Researcher: The target is Sb8, with this sequence: MPFPTLELLRQQCRIDSDNHTEDDLLDNYARAAIKRVENYLNRRLYEQAVPEGDPDGLLATDDVTLAIMLAVGYWYENREAQTLPTGFKALLEPYRFIPL

The starting binder is a nanobody: QLQLQESGPGLVKPSETLSLTCTVSGGSVSSAFYYWGWIRQPPGKGLEWIGHIDYKGVPYYNPSLENRVTISVDTSKNQFSLKLSSVTAADTAVYYCARAEKTNRIPTVDDFDYRGQGTLVTVSS

Structure prediction before any mutation:
Amino acid sequence: MPFPTLELLRQQCRIDSDNHTEDDLLDNYARAAIKRVENYLNRRLYEQAVPEGDPDGLLATDDVTLAIMLAVGYWYENREAQTLPTGFKALLEPYRFIPL
Amino acid sequence: QLQLQESGPGLVKPSETLSLTCTVSGGSVSSAFYYWGWIRQPPGKGLEWIGHIDYKGVPYYNPSLENRVTISVDTSKNQFSLKLSSVTAADTAVYYCARAEKTNRIPTVDDFDYRGQGTLVTVSS
Repeated sequence: MPFPTLELLRQQCRIDSDNHTEDDLLDNYARAAIKRVENYLNRRLYEQAVPEGDPDGLLATDDVTLAIMLAVGYWYENREAQTLPTGFKALLEPYRFIPL
Repeated sequence: QLQLQESGPGLVKPSETLSLTCTVSGGSVSSAFYYWGWIRQPPGKGLEWIGHIDYKGVPYYNPSLENRVTISVDTSKNQFSLKLSSVTAADTAVYYCARAEKTNRIPTVDDFDYRGQGTLVTVSS
């Protein structure tokens, strides 16, 4: 599964499936969450294939998708928050690339 | 309110590069939820998916064309583009820029349902 869809993020945030009025907000949060995942992992995320030119890249998995959903849902409910939700780092830890 | 407008030369010589730009208004190429793509319809034939690109600039190409195609996005101008090199008469077609909403499936040509008016590009001497 690649990055979360709008429909999946509406479900995460308990927004009705036919309510598109917050799609831009969800888009902003999704892009921010994807960036936070990439920064935490020190790896670029890809949806379909990791190119040969970026061997440290990570093909998005269900764990990564869930981490993105957790962050978006958390910020949606906590508009003043500047932190990450509980479990975000735990989901991502197995994929972390730590150069020595 | 979403509008996609193709622009570029309508006549290209054989062996040269076909180059088109799509200007997006009423929406943003920066969205994480959409693919921005190019499809074409040769005379008397069906629609053919050429390729698409996401907001991060990661392209996806039709394998039959991938050696000759480049798609890029310019977020500052809210545009995306197509370059198809080494053209022949077989590349004569109406070219459309289009948008597809991301799902958990790989998109097909039918998923690119928001399209520009199309522009005829003729490959001729």

Where do they meet?

Modeller: On Sb8's helices and nearby loops. Numbering each chain sequentially, without an antibody scheme, the binder's CDR1 sets Phe33 against target Thr5, Leu6, Leu9, Leu26, Asp27 and Ala30. In CDR2, Lys56 pairs with target Glu38, and in CDR3, Lys102 pairs with target Glu47. All structures and binding changes here are computational predictions, not observations.

Researcher: The first round gives the binder lysine in place of Phe33, glutamate in place of Tyr55 and methionine in place of Lys56. What happens?

Modeller: Phe33 covers that leucine-rich patch, Tyr55 leans on target Arg31, and Lys56 bridges to target Glu38. The variant ranks far worse, with no reliable pose. Putting charge on a greasy surface may contribute. The start remains the working design.

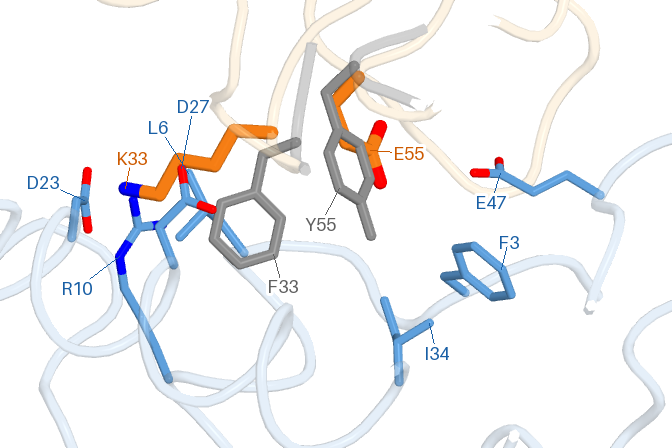
Lysine in place of Phe33 and glutamate in place of Tyr55, overlaid on the earlier pose, with old side chains gray, new ones orange and target residues, including Leu6 and Asp27, blue. Here and below, any dashes link polar atoms that lie close in one sampled model; some don't hold up in repeat predictions, and the text doesn't count them.

Researcher: What about asparagine in place of Ser31, phenylalanine in place of Tyr55 and asparagine in place of Tyr60?

Modeller: The originals touch target Asp27, Arg31 and Gln48, respectively. The set is predicted to be harmless, but is not kept. Asn31 rests on target Asp27 without serine's hydrogen bond, Asn60 bonds to target Gln48, and Phe55 meets target Phe3 and Arg31. Tyr55's hydroxyl seems dispensable.

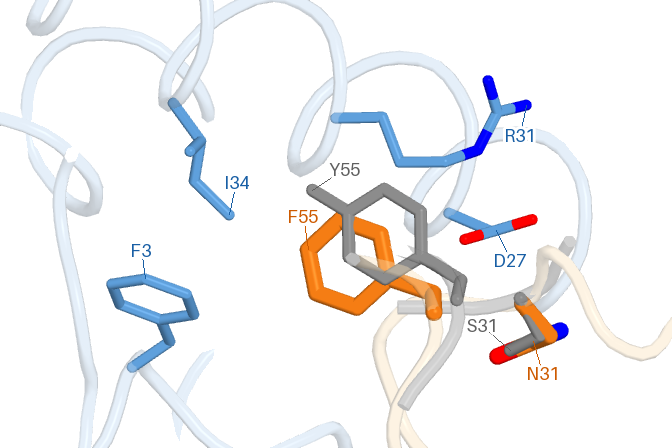
Phenylalanine in place of Tyr55 and asparagine in place of Ser31, with target Asp27 and Arg31.

Researcher: And arginine in place of Tyr35, serine in place of Asp54 and isoleucine in place of Lys56?

Modeller: Tyr35 hydrogen-bonds to target Glu47, Asp54 lies near that same acid, and Lys56 holds target Glu38 and the Leu45 backbone. Together the changes are predicted to impair binding severely. No dependable pose emerges, but losing polar links may outweigh any relief of repulsion.

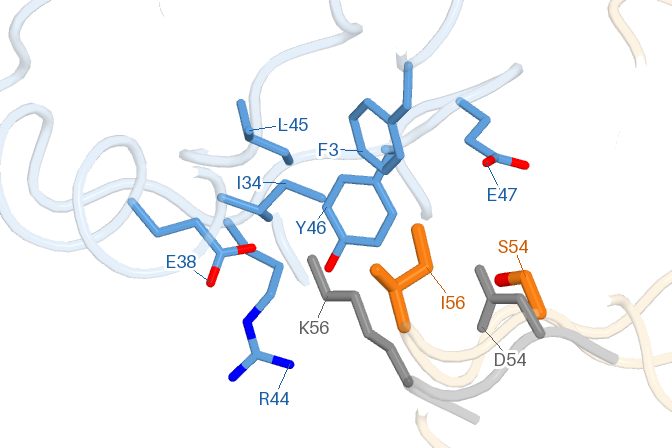
Isoleucine in place of Lys56 and serine in place of Asp54, with target Glu38 and Glu47.

Researcher: How about alanine in place of Ser31 and threonine in place of Tyr55?

Modeller: Ser31 hydrogen-bonds to target Asp27, while Tyr55 lies against target Arg31. This ranks far worse, and its placement is uncertain. The missing serine hydroxyl, the missing ring or both could be responsible.

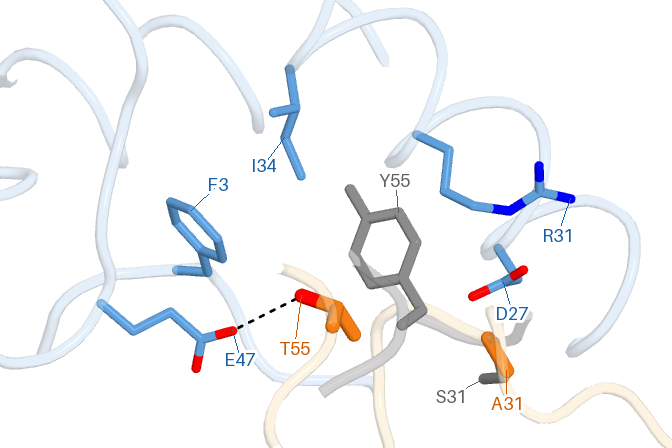
Threonine in place of Tyr55 and alanine in place of Ser31, with target Asp27 and Arg31.

Researcher: Glutamine in place of Ala32, with leucine in place of Lys56?

Modeller: Ala32 touches target Arg31 and bonds through its backbone to target Asp27; Lys56 has its salt bridge. The pair is predicted to diminish binding greatly. There is no trustworthy pose to inspect, though leucine cannot pair with an acid.

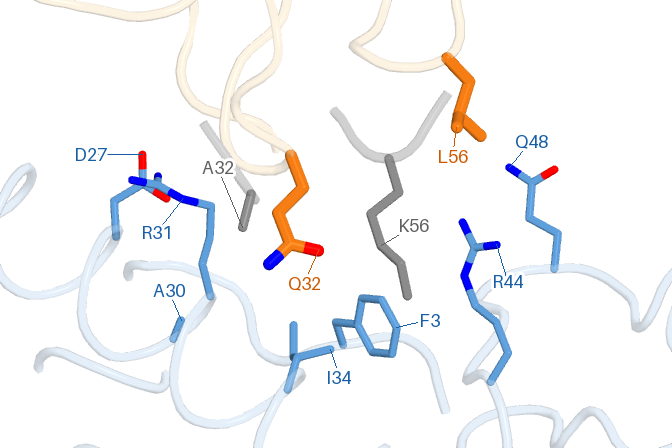
Glutamine in place of Ala32 and leucine in place of Lys56, with target Asp27 and Arg44.

Researcher: What of tryptophan in place of Tyr34, methionine in place of Glu101 and tyrosine in place of Lys102?

Modeller: Tyr34 and Glu101 only graze target Leu6, whereas Lys102 forms a salt bridge with target Glu47. The result ranks far worse and has no settled pose. Losing the bridge is one plausible cause.

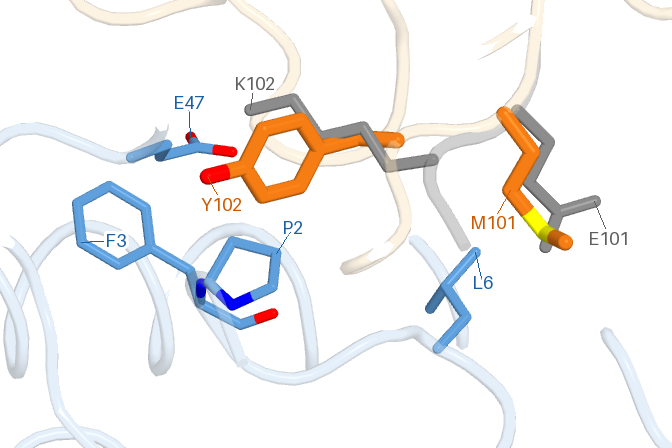
Tyrosine in place of Lys102 and methionine in place of Glu101, overlaid on the earlier pose with target Leu6 and Glu47.

Researcher: And isoleucine in place of Ala32, with asparagine in place of Lys56?

Modeller: Ala32 sits by target Asp27 and Arg31, Lys56 by target Glu38 and Leu45. The ranking is about level, so the working design stays. Ile32 adds contact with target Phe3, Ala30 and Ile34, while Asn56 hydrogen-bonds to target Arg44 and the Leu45 backbone. These may offset the lost salt bridge.

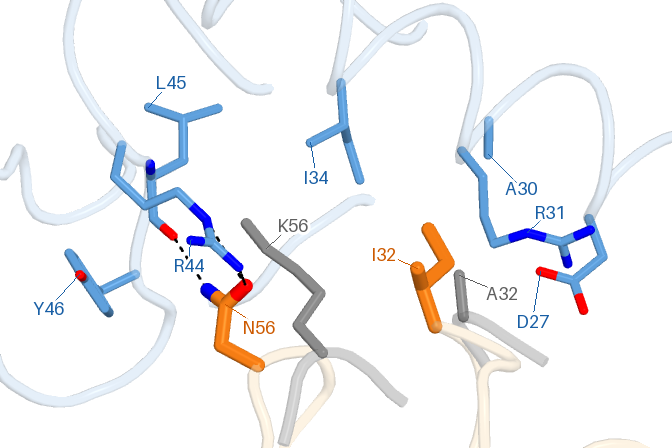
Isoleucine in place of Ala32 and asparagine in place of Lys56, with target Ile34, Arg44 and Leu45.

Researcher: Next is methionine in place of Tyr34, arginine in place of Tyr35 and glutamine in place of Tyr55.

Modeller: In order, those tyrosines brush Sb8's Leu6, bond to its Glu47 and lean on its Arg31. The variant ranks worse. Arg35 gains a salt bridge to target Glu47, but Gln55 trades target Arg31 for Phe3, and binder Lys56 loses its hydrogen bond to target Leu45. The losses apparently dominate.

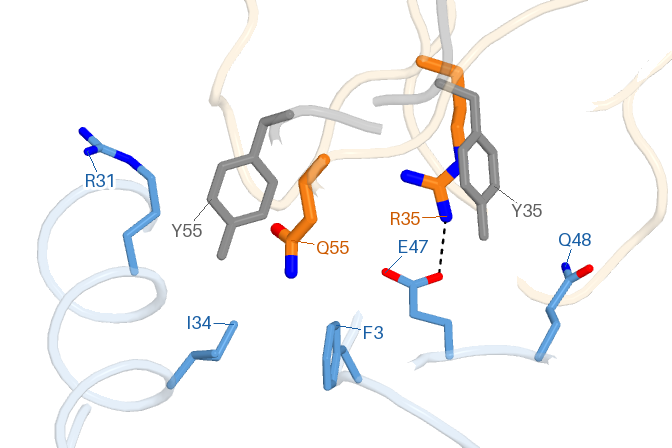
Glutamine in place of Tyr55 and arginine in place of Tyr35, with target Arg31 and Glu47.

Researcher: What about threonine in place of His52 and arginine in place of Lys56?

Modeller: His52 hardly reaches target Gln48, and Lys56 links target Glu38 and Leu45. This is predicted to improve binding and becomes the working design. Arg56 retains both links, adds packing against target Phe3 and makes a backbone hydrogen bond to target Arg44, despite their like charges. Binder Tyr60 and Ile106 gain contacts with target Gln48. Thr52 has no lasting contact, so arginine is the likelier contributor, though it is not tested alone.

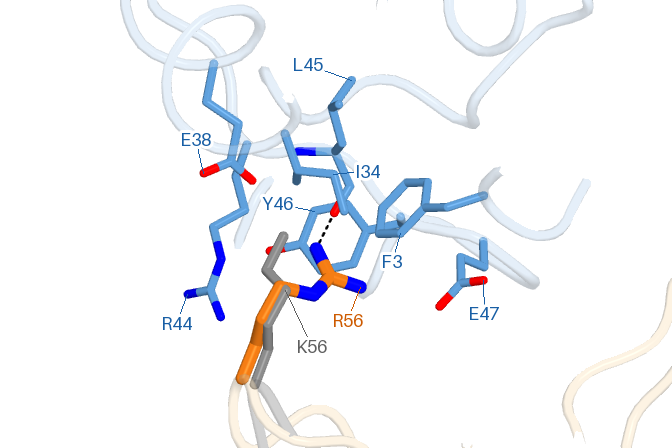
Arginine in place of Lys56, with target Phe3, Glu38, Arg44 and Leu45.

Researcher: Then serine in place of Arg56, serine in place of Asn104 and aspartate in place of Arg105?

Modeller: Arg56 holds that network, Asn104 rests on target Pro2, and Arg105 skims target Gln48. The combination is predicted to be very harmful and yields no convincing pose. Ser56 is probably too short to span arginine's partners.

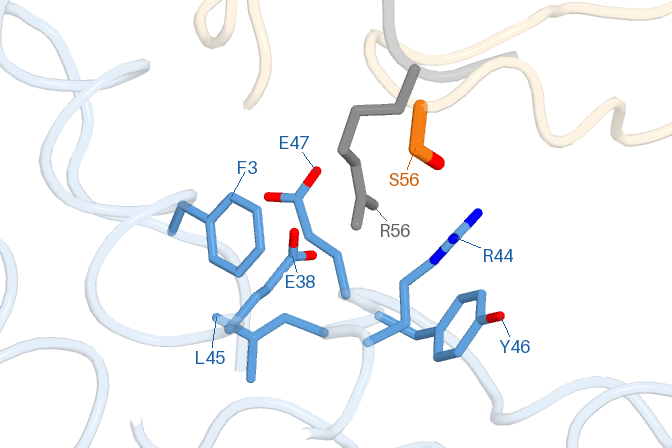
Serine in place of Arg56, with target Phe3 and Glu38.

Researcher: Histidine in place of Tyr55, with methionine in place of Arg56?

Modeller: Tyr55 covers target Arg31, and Arg56 reaches target Phe3, Glu38, Arg44 and Leu45. This ranks far worse. His55 meets target Phe3 instead, and Met56 merely rests against target Leu45. Length without polar bonding appears insufficient, though histidine may share the blame.

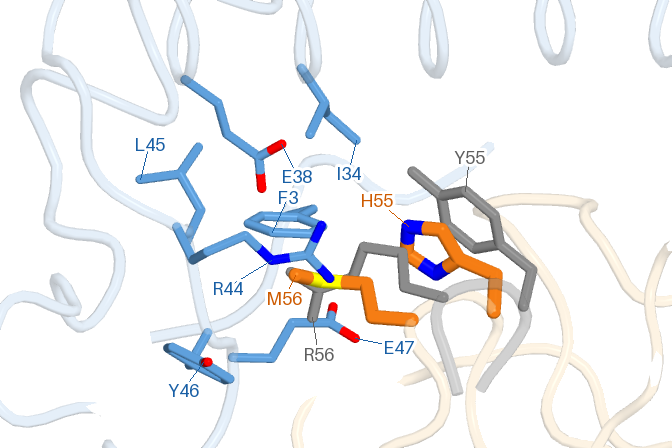
Methionine in place of Arg56 and histidine in place of Tyr55, with target Phe3 and Leu45.

Researcher: How do tyrosine in place of Ser30 and glycine in place of Asp110 fare?

Modeller: Ser30 only brushes target Asp27 and Arg31, and Asp110 has no stable target contact. The pair is predicted to boost binding, and both join the working design. Tyr30 lies against target Arg31 and bonds to it through the binder backbone. Aromatic rings suit arginine's flat, charged end, which may explain the gain. Gly110 stays out of contact, but could affect loop shape.

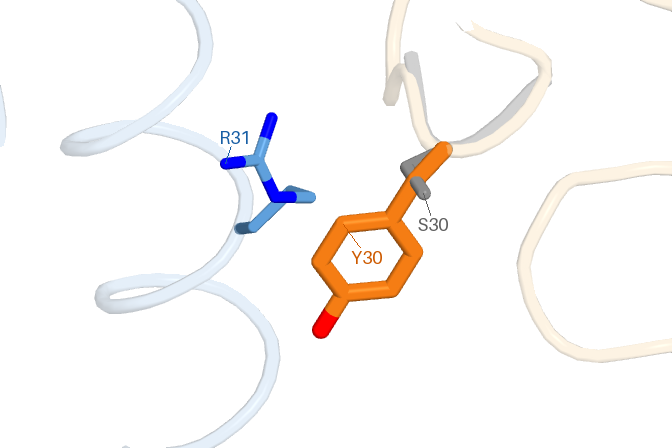
Tyrosine in place of Ser30, with target Arg31.

Researcher: And histidine in place of Phe33, with methionine in place of Arg56?

Modeller: Phe33 occupies the target's leucine patch, while Arg56 bridges to target Glu38. The changes are predicted to diminish binding sharply, leaving no credible pose. A more polar ring on the patch and an uncharged chain by the acid could each be costly.

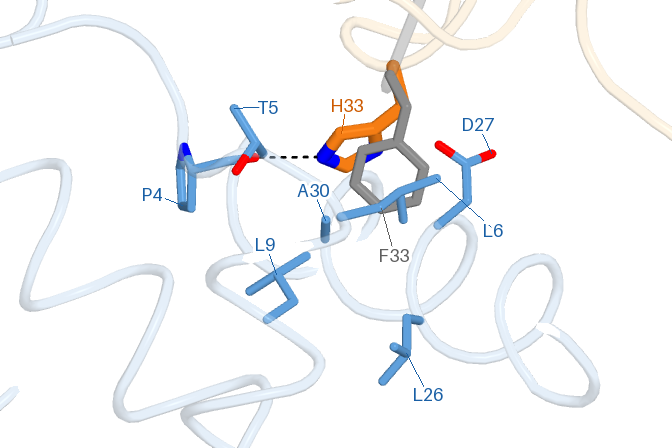
Histidine in place of Phe33, with target Leu6, Leu9 and Leu26.

Researcher: What about glutamate in place of Arg56 and lysine in place of Ile106?

Modeller: Arg56 pairs with target Glu38, and Ile106 presses on target Gln48. This ranks worse. Glu56 keeps the backbone bond to target Arg44 but brings negative charge near target Glu38, and Lys106 scarcely reaches the glutamine. Repulsion and lost packing probably both matter.

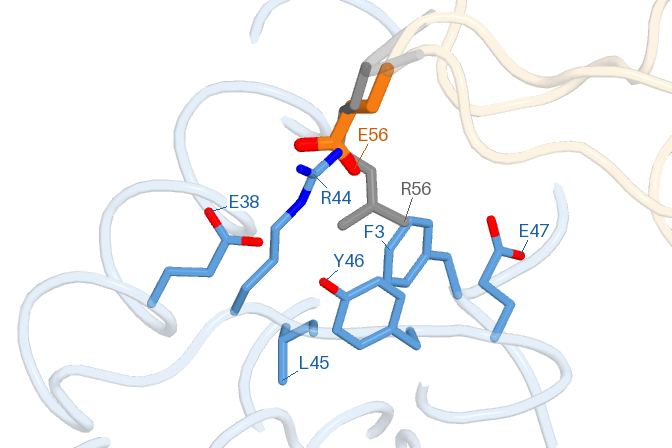
Glutamate in place of Arg56, with target Glu38 and Arg44.

Researcher: Next come tryptophan in place of Tyr35, histidine in place of Thr52 and aspartate in place of Asn104.

Modeller: In the working design, Tyr35 hydrogen-bonds to target Glu47 and Gln48, Thr52 has no steady partner, and Asn104 grazes target Pro2. The variant ranks better, so all three are carried forward. Trp35 lies against target Glu47 and Gln48, the restored His52 hydrogen-bonds to that glutamine, and Asp104 only skims target Pro2 and Thr5. The broader ring and new bond may share the credit.

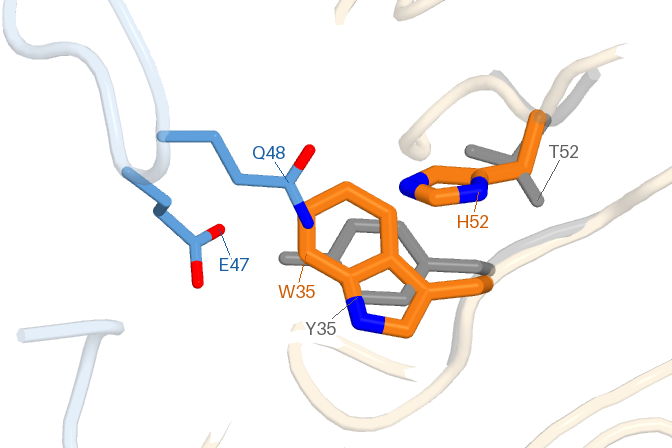
Tryptophan in place of Tyr35 and histidine in place of Thr52, with target Glu47 and Gln48.

Researcher: Isoleucine in place of Tyr30, with lysine in place of Trp35?

Modeller: Tyr30 engages target Arg31, and Trp35 covers target Glu47 and Gln48. This is predicted to impair binding heavily. Ile30 keeps the packing without the backbone bond. Lys35 forms a salt bridge with target Glu47, but binder His52 and Tyr60 lose hydrogen bonds to that loop. Again, charge seems a poor substitute for a ring at position 35.

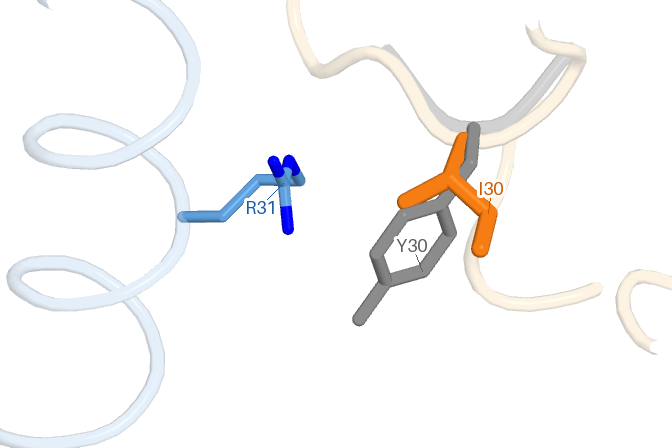
Isoleucine in place of Tyr30, with target Arg31.

Researcher: What of isoleucine in place of Arg56 and arginine in place of Lys102?

Modeller: The old residues bridge to target Glu38 and Glu47, respectively. The design ranks far worse. Arg102 keeps its bridge and adds bonds to the backbone of target Phe3 and Pro4, but Ile56 makes only glancing contact, and binder Trp35, His52 and Tyr60 lose contacts too. Losing Arg56's network probably swamps any benefit.

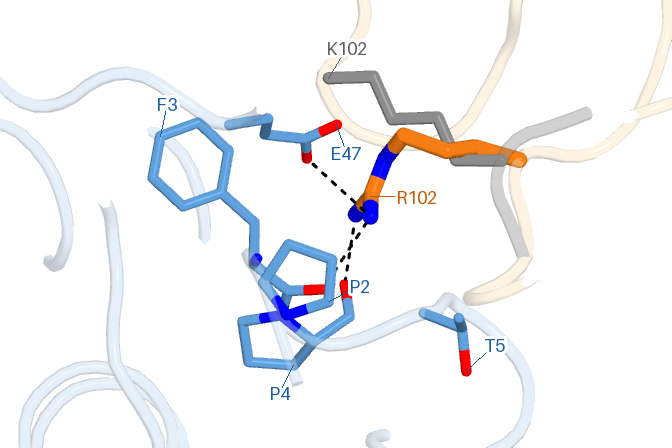
Arginine in place of Lys102, with target Phe3, Pro4 and Glu47.

Researcher: And proline in place of His52, aspartate in place of Tyr55 and aspartate in place of Glu101?

Modeller: His52 bonds to target Gln48, Tyr55 leans on target Arg31, and Glu101 brushes target Leu6. The set is predicted to be strongly harmful. Pro52 and Asp101 make no lasting contact, and Asp55 hardly reaches target Arg31 despite their opposite charges. Lost ring packing and the missing hydrogen bond are plausible causes.

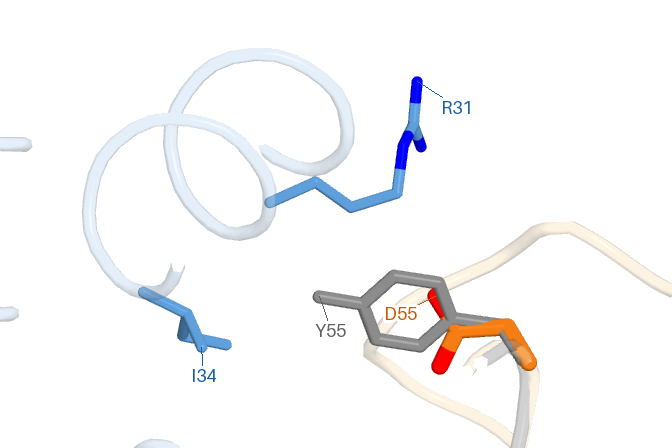
Aspartate in place of Tyr55, with target Arg31 and Ile34.

Researcher: Which design comes out best overall?

Modeller: The working design from round fifteen, which ranks far better than the start and has a confidently predicted interface. It carries Tyr30, Trp35, Arg56, Asp104 and Gly110, with His52 restored.

Its sequence is: QLQLQESGPGLVKPSETLSLTCTVSGGSVYSAFYWWGWIRQPPGKGLEWIGHIDYRGVPYYNPSLENRVTISVDTSKNQFSLKLSSVTAADTAVYYCARAEKTDRIPTVGDFDYRGQGTLVTVSS

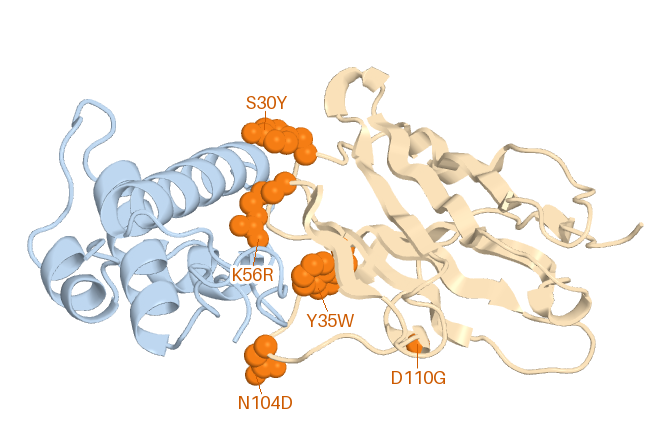
The final complex, with the target pale blue, the binder pale orange and side chains that differ from the start as orange spheres.

Researcher: So what does Sb8 want from a binder?

Modeller: The predictions favor a hydrophobic ring at binder position 33 on the leucine patch, and arginine at 56 to link target Phe3, Glu38, Arg44 and Leu45. Against target Arg31 they favor tyrosine at 30 and tyrosine or phenylalanine at 55, with binder residues 31 and 32 holding target Asp27. Around target Glu47 and Gln48, they favor tryptophan at 35, hydrogen bonding from 52 and 60, and a positive charge at 102.

They argue against polar replacements at 33, greasy, acidic or very short side chains at 56, positive charge at 35, and smaller polar residues at 55. Every round combines changes, so these preferences are inferences, but a new salt bridge repeatedly fails to rescue a design that gives up aromatic packing and hydrogen bonds.